Side-chain changes in a minibinder against a family 2 glycosyl transferase

The target is a family 2 glycosyl transferase from Bacillaceae.

Target sequence: MISILIPFQTDRGPRQKAFEWIKQFYAHNMKGTEICVGSCKTKPFSKAQAVNNAASNAKGEVFIILDADMICSPSILRQSVQLLDKYPWIIPYSTVKNISKSSTKQLMNASPAWPLPSNIQTKINYFGKALPVGGINVLPKKCFFNIGGFDERFVGWGGEDDAFACAVNTLCGRYKRLKTSVYHLWHPKSPVRHNPYYAKNTALAHRYCNSSNDKHAIKQIINERFHF

Starting binder sequence: MREIRLRLRVRAGGKTYEPEASFDSPEDVIIFLQFLRQRIYPDMTPEERERYDRILEELRAAAGDEEAFRRAVRRAEEAL

The two are predicted to dock like this:
Amino acid sequence: MISILIPFQTDRGPRQKAFEWIKQFYAHNMKGTEICVGSCKTKPFSKAQAVNNAASNAKGEVFIILDADMICSPSILRQSVQLLDKYPWIIPYSTVKNISKSSTKQLMNASPAWPLPSNIQTKINYFGKALPVGGINVLPKKCFFNIGGFDERFVGWGGEDDAFACAVNTLCGRYKRLKTSVYHLWHPKSPVRHNPYYAKNTALAHRYCNSSNDKHAIKQIINERFHF
Amino acid sequence: MREIRLRLRVRAGGKTYEPEASFDSPEDVIIFLQFLRQRIYPDMTPEERERYDRILEELRAAAGDEEAFRRAVRRAEEAL
Repeated sequence: MISILIPFQTDRGPRQKAFEWIKQFYAHNMKGTEICVGSCKTKPFSKAQAVNNAASNAKGEVFIILDADMICSPSILRQSVQLLDKYPWIIPYSTVKNISKSSTKQLMNASPAWPLPSNIQTKINYFGKALPVGGINVLPKKCFFNIGGFDERFVGWGGEDDAFACAVNTLCGRYKRLKTSVYHLWHPKSPVRHNPYYAKNTALAHRYCNSSNDKHAIKQIINERFHF
Repeated sequence: MREIRLRLRVRAGGKTYEPEASFDSPEDVIIFLQFLRQRIYPDMTPEERERYDRILEELRAAAGDEEAFRRAVRRAEEAL
């Protein structure tokens, strides 16, 4: 069985509408899966806490961690699950297409179907240094819990996905990235540089990634989460 | 070490958590139980917290002996 973990905290506005569409999209197009939604109590939003809350009672042997505004082909997600027989975990994309505001509105006013309408307007998101490791992850439940999930010391945007990927790569094995496209729904921009925790998040992410390939060092960082 | 399968039914106030997972080592079981603790501890009664923490201590104490650890896991499944 597959559990789709969606971290989400309502804004009672555009993100809520997009989230309801996303939930219906996967409920319809990924039948036989469990959709687990998790929220957080922190301000600003913590994806790490939200994913961990979604996972805490999830029943599937495979987790698909999906940001609440990401659209991926159902067939690519199912292929990614099958590829876990060969690879420790999957990042099922190498290209992110940002859907325009007007095309997002078009989608939100229609039943969520795959394939997406051919007339939606998108723009490729260029990431500069390196491809992201978040947005969509496919991994065994065993792997997720063996690293203690996401590190909840991350609050607000930044670093949690990099730290998670470094931990999974070190303790479970390196991901396989697929050469496919995913879609990002439009939402009003939030300035990520106004996160008061950004510098602390960055330093913590660097600790994880500087410890890559050192299982003992990674386990030490993980165990710090649980000291009182 | 052989696979360690864990099936719990943990009460935290008015809520019930029923995790089922498998692990390759005592360390991985302990990491998972600490992960779960972080989630549920705020909602637990003092009695529930004491029971959970006692079980976690018993598992840590048994971590160096496979058969002792497996017995401690069975006790945890019965107590939680």

All structures and shifts in binding described here are computed predictions, not measurements.

(1) The first candidate makes the change Tyr17→Trp in the binder's second strand, where tyrosine rests against target Asn57. Its predicted grip is about as tight as before. The larger ring reaches target Ser56 as well, without evident benefit, and the starting design remains the current lead.

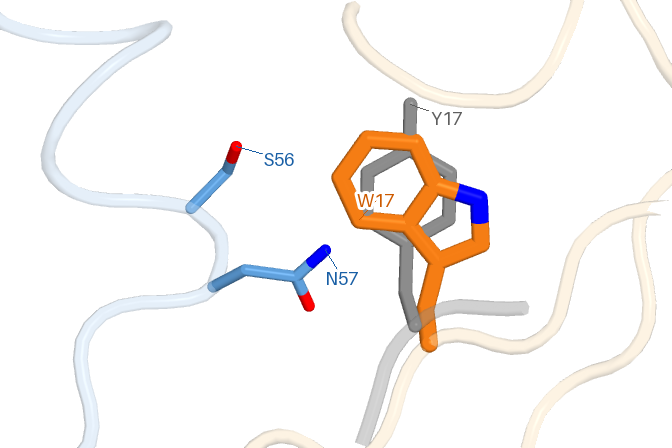
Tyr17→Trp beside target Ser56 and Asn57, with the old side chain gray, the new one orange and target residues blue. Dashes in these pictures mark polar contacts in a single prediction; the text counts only contacts that most of the models share.

(2) Glu20→Lys and Arg39→Glu reverse two charges. Glu20, in the third strand, has a backbone hydrogen bond to target Lys141. Arg39, in the first helix, lies against target Asn52 and Ser56, hydrogen-bonds to Asn53 and forms a salt bridge with Glu152. Predicted binding is sharply down. The binder adopts a different pose, with Glu39 meeting target Tyr175 and Arg177 and Lys20 grazing target Tyr126. Repulsion from Glu152 may disfavor the original pose, although neither change is tested alone.

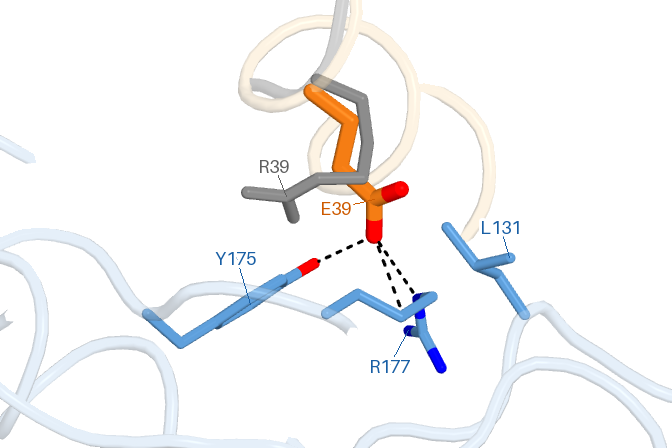
Arg39→Glu near target Leu131, Tyr175 and Arg177, with the old binder laid onto the new pose.

(3) Arg37→Ile replaces a first-helix residue that leans on target Phe228. Grafting it onto the current lead greatly loosens the modelled grip. The binder can no longer be placed reliably. Isoleucine, shorter and branched near the backbone, may lack arginine's reach or suit the helix less well.

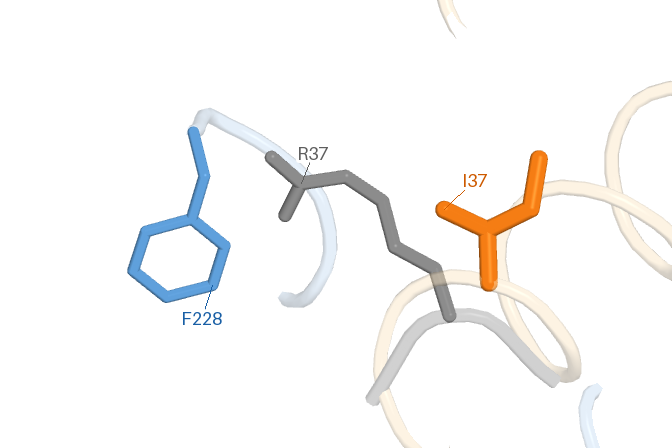
Arg37→Ile with target Phe228.

(4) Tyr17→Trp, beside target Asn57, returns with Asp28→Asn, at a first-helix position touching target Asn146. The predicted grip is tighter than before, and this candidate becomes the current lead. Trp17 again spans target Ser56 and Asn57, Asn28 adds a hydrogen bond to Asn146, and binder Gln34 gains contact with target Phe228. Since tryptophan alone made little difference, the gain points to Asn28, at least alongside Trp17. Its neutral amide can both donate and accept hydrogen bonds, which probably suits Asn146.

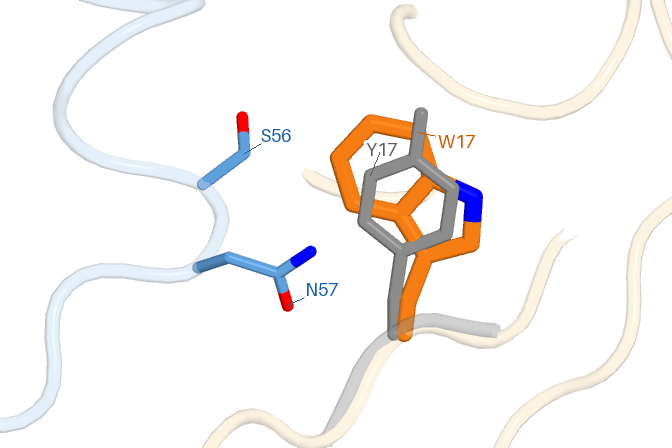
Tyr17→Trp with target Ser56 and Asn57.

(5) Ile31→Val trims a first-helix residue that only skims target Phe145 through Gly148, Asn223 and Phe226. Computed binding is essentially flat, and isoleucine stays. Valine keeps the same faint contacts, suggesting that the extra carbon contributes little.

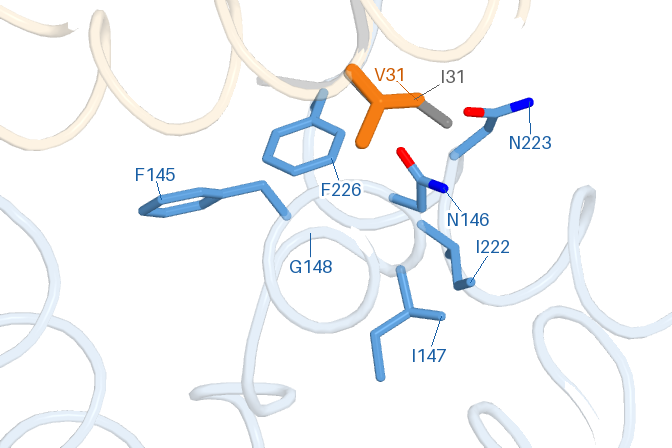
Ile31→Val among target Phe145 through Gly148, Ile222, Asn223 and Phe226.

(6) Asn28→Glu alters the partner of target Asn146, while Arg39→Asn shortens the side chain engaging target Asn52, Asn53, Ser56 and Glu152. Adding both to the current lead greatly weakens its predicted grip. Glu28 still hydrogen-bonds to Asn146. Asn39 bonds to the Asn53 backbone but loses the salt bridge, though binder Gln38 now reaches Glu152. Either the lost positive charge or the added negative one could be responsible.

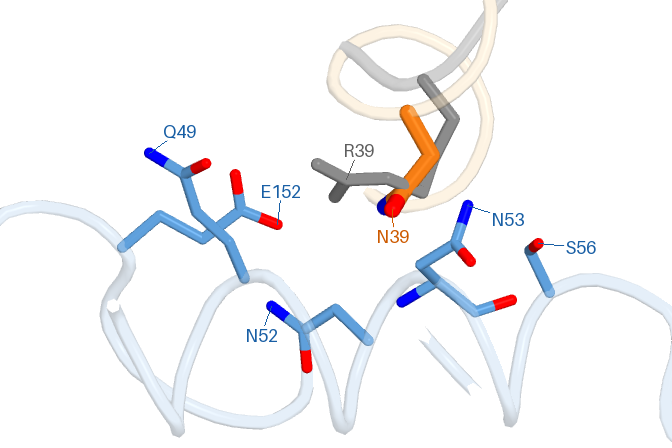
Arg39→Asn with target Asn52, Asn53, Ser56 and Glu152.

(7) Asn28→Glu, opposite target Asn146, is paired with Arg60→Phe, at a second-helix position brushing target Phe228. The modelled grip is far looser than before. Yet Glu28 keeps the hydrogen bond and Phe60 settles against Phe228, so contacts do not explain the loss. An unfavorable negative charge at position 28 would fit both aspartate and glutamate, but glutamate is never tested alone.

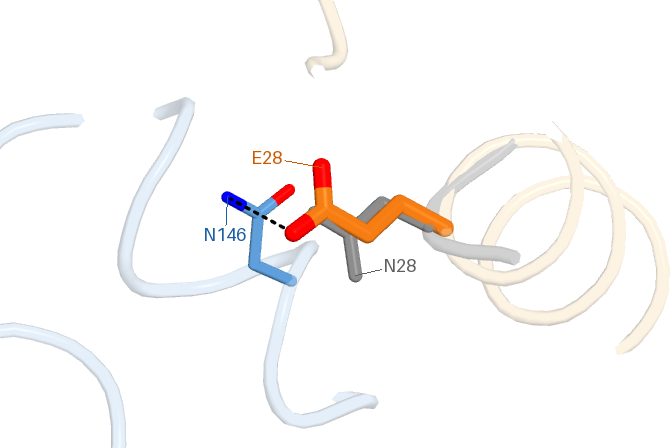
Asn28→Glu opposite target Asn146.

(8) Ser22→Asn and Gln38→Met alter two lightly engaged residues: Ser22 in the third strand, near target Lys142, and Gln38 in the first helix, near target Glu152, Arg225 and Phe226. Predicted binding is about level, and neither change is kept. Asn22 remains peripheral, while Met38 rests on Phe226 and binder Gln34 loses target Phe228, perhaps an even exchange.

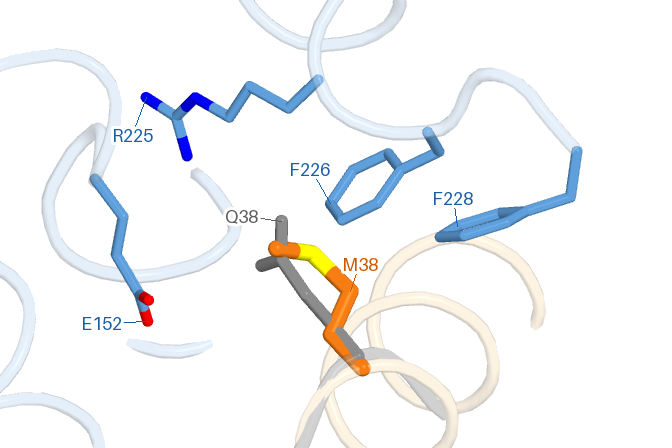
Gln38→Met with target Glu152, Arg225, Phe226 and Phe228.

(9) Phe23→Ser removes a third-strand ring grazing target Lys142, Phe145 and Asn146, and Gln34→Arg replaces a first-helix contact with target Phe226 and Phe228. Together they greatly loosen the current lead's predicted grip. Ser23 hydrogen-bonds to Asn146, and Arg34 to target Asn223 and the Phe228 backbone. However, binder Trp17, Glu20 and Glu27 lose contacts with target Ser56, Lys141 and Lys219, respectively. The new bonds may come at the expense of the overall fit.

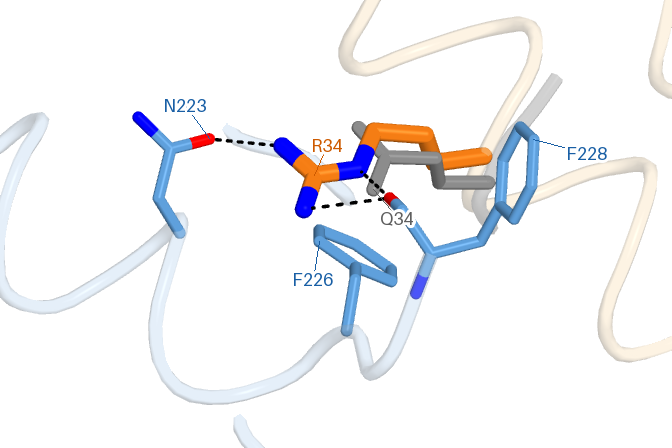
Gln34→Arg with target Asn223, Phe226 and Phe228.

(10) Asp24→Phe replaces a loop residue salt-bridged to target Lys142. It comes with Phe35→Ala, at a first-helix ring seated among target Asn52, Ser56, Phe144, Phe145 and Gly148. The expected grip is much looser than before. No dependable pose emerges. Losing either the charge pair or the aromatic packing could plausibly unseat the binder.

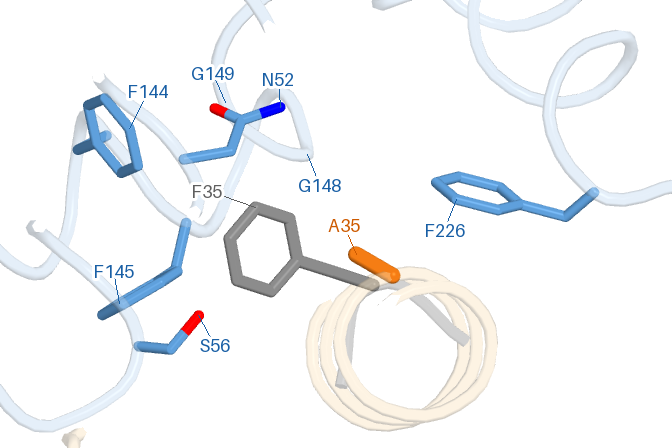
Phe35→Ala laid onto the earlier design's pose, near target Asn52, Ser56, Phe144, Phe145 and Gly148.

(11) Phe23→Tyr adds a hydroxyl to the ring bordering target Lys142, Phe145 and Asn146. Predicted binding is down. Tyr23 loses only the faint contact with Phe145, which explains little. As serine also appears in a poorer candidate, this position may prefer a nonpolar side chain.

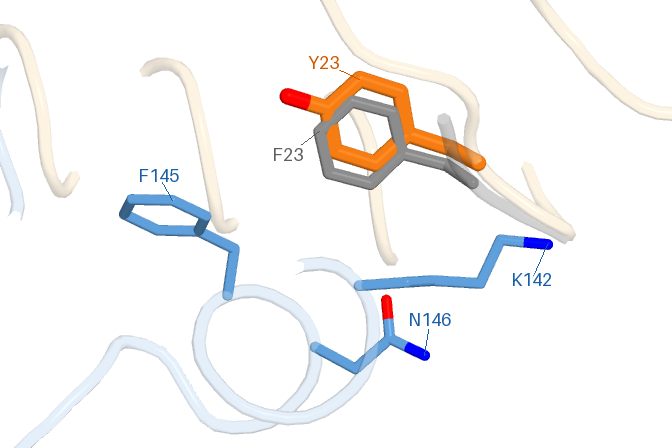
Phe23→Tyr beside target Lys142, Phe145 and Asn146.

(12) Glu20→Asn changes the residue with a backbone bond to target Lys141, and Arg39→Lys the one meeting target Asn52, Asn53, Ser56 and Glu152. Grafting them on improves the computed grip, and both join the current lead. Asn20 preserves the backbone bond. Lys39 keeps the hydrogen bond and salt bridge while fitting closely against Asn53 and Glu152, and binder Gln38 hydrogen-bonds to Glu152. A better-fitting cation, the removal of an acid, or both may account for the gain.

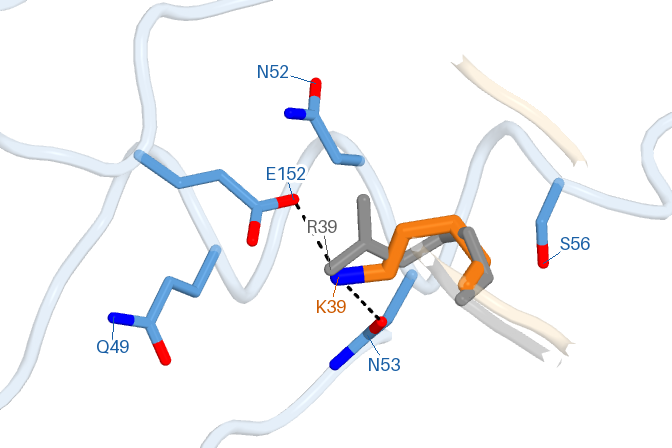
Arg39→Lys with target Asn52, Asn53, Ser56 and Glu152.

(13) Arg5→Tyr alters a first-strand residue just reaching target Glu61, and Glu27→His a first-helix residue salt-bridged to target Lys219. The predicted grip is far looser than before. Tyr5 makes no consistent contact, while binder His27, Ile30 and Ile31 meet target Phe228, which Arg37 leaves. Binder Glu3 pairs with target Lys142, but Gln38 and Lys39 lose contacts with target Glu152. Without the Lys219 bridge the helix may shift, though the two changes are not separated.

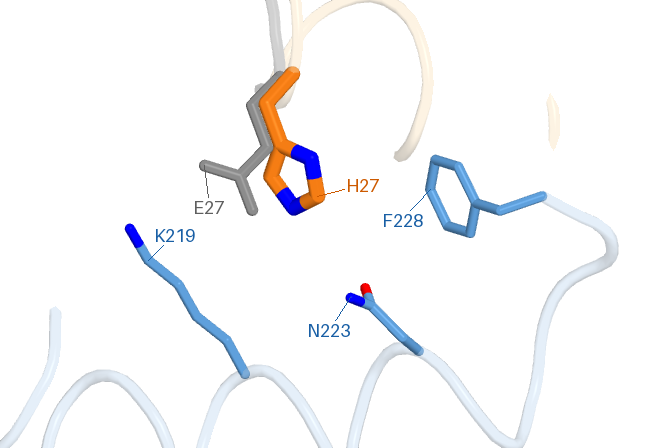
Glu27→His with target Lys219, Asn223 and Phe228.

(14) Ala21→Asn enlarges a third-strand residue in slight contact with target Lys141. Predicted binding is up, making this the current lead. Asn21 lies against Lys141 and hydrogen-bonds to it. The longer, polar side chain apparently gains more than binder Phe35 gives up in losing target Gly148.

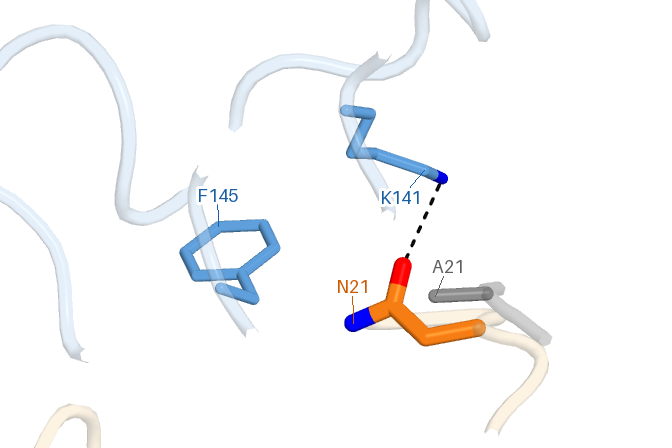
Ala21→Asn with target Lys141 and Phe145.

(15) Asn20→Leu and Asp24→Gln change the residues that hold target Lys141 by a backbone bond and Lys142 by a salt bridge. Placing them in the current lead greatly loosens its modelled grip. Both interactions give way to simple contact, faint in the case of Leu20, although binder Phe35 regains target Gly148. Losing these polar links probably explains the decline, and neither change is kept.

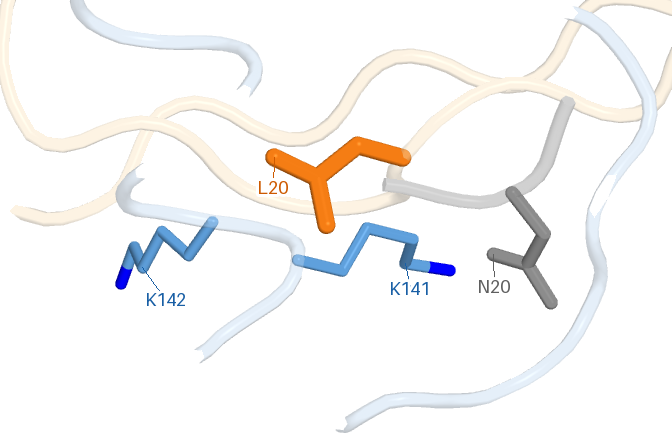
Asn20→Leu with target Lys141 and Lys142.

The best design overall is candidate 14, which carries Tyr17→Trp, Glu20→Asn, Ala21→Asn, Asp28→Asn and Arg39→Lys. It is predicted to bind far better than the starting design, through a confidently modelled interface.

Final binder sequence: MREIRLRLRVRAGGKTWEPNNSFDSPENVIIFLQFLRQKIYPDMTPEERERYDRILEELRAAAGDEEAFRRAVRRAEEAL

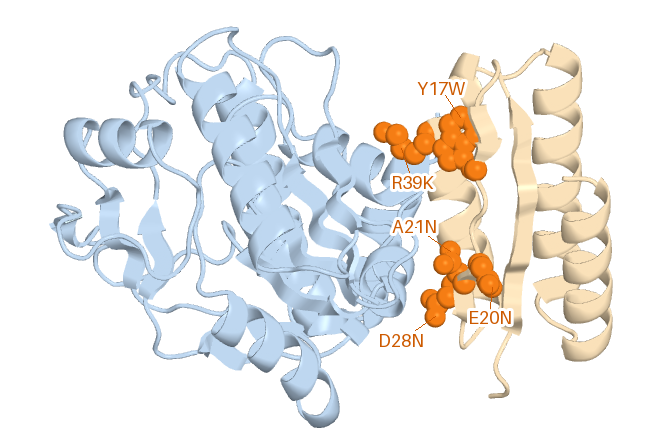
The final complex, with the target pale blue, the binder pale orange and side chains that differ from the start as orange spheres.

The predictions favor a first helix that combines aromatic packing with matched polar groups. Binder Phe32 and Phe35 cover target Phe145, and Gln34 rests on target Phe226. Around them, the preferred residues are a cation at position 39 for target Glu152, an acid at 27 for target Lys219 and a neutral amide at 28 for target Asn146. The strands and loops add backbone bonds to target Asn57 and Lys141, an asparagine at 21 for Lys141 and an acid at 24 for Lys142.

Binder positions 17, 22, 31 and 38 tolerate the substitutions tried. The predictions argue against isoleucine at 37 and tyrosine at 23. Less certainly, because the changes came in pairs, they also disfavor glutamate at 28, removing the Phe35 ring and giving up the salt bridges at 24, 27 or 39, even when new contacts form elsewhere.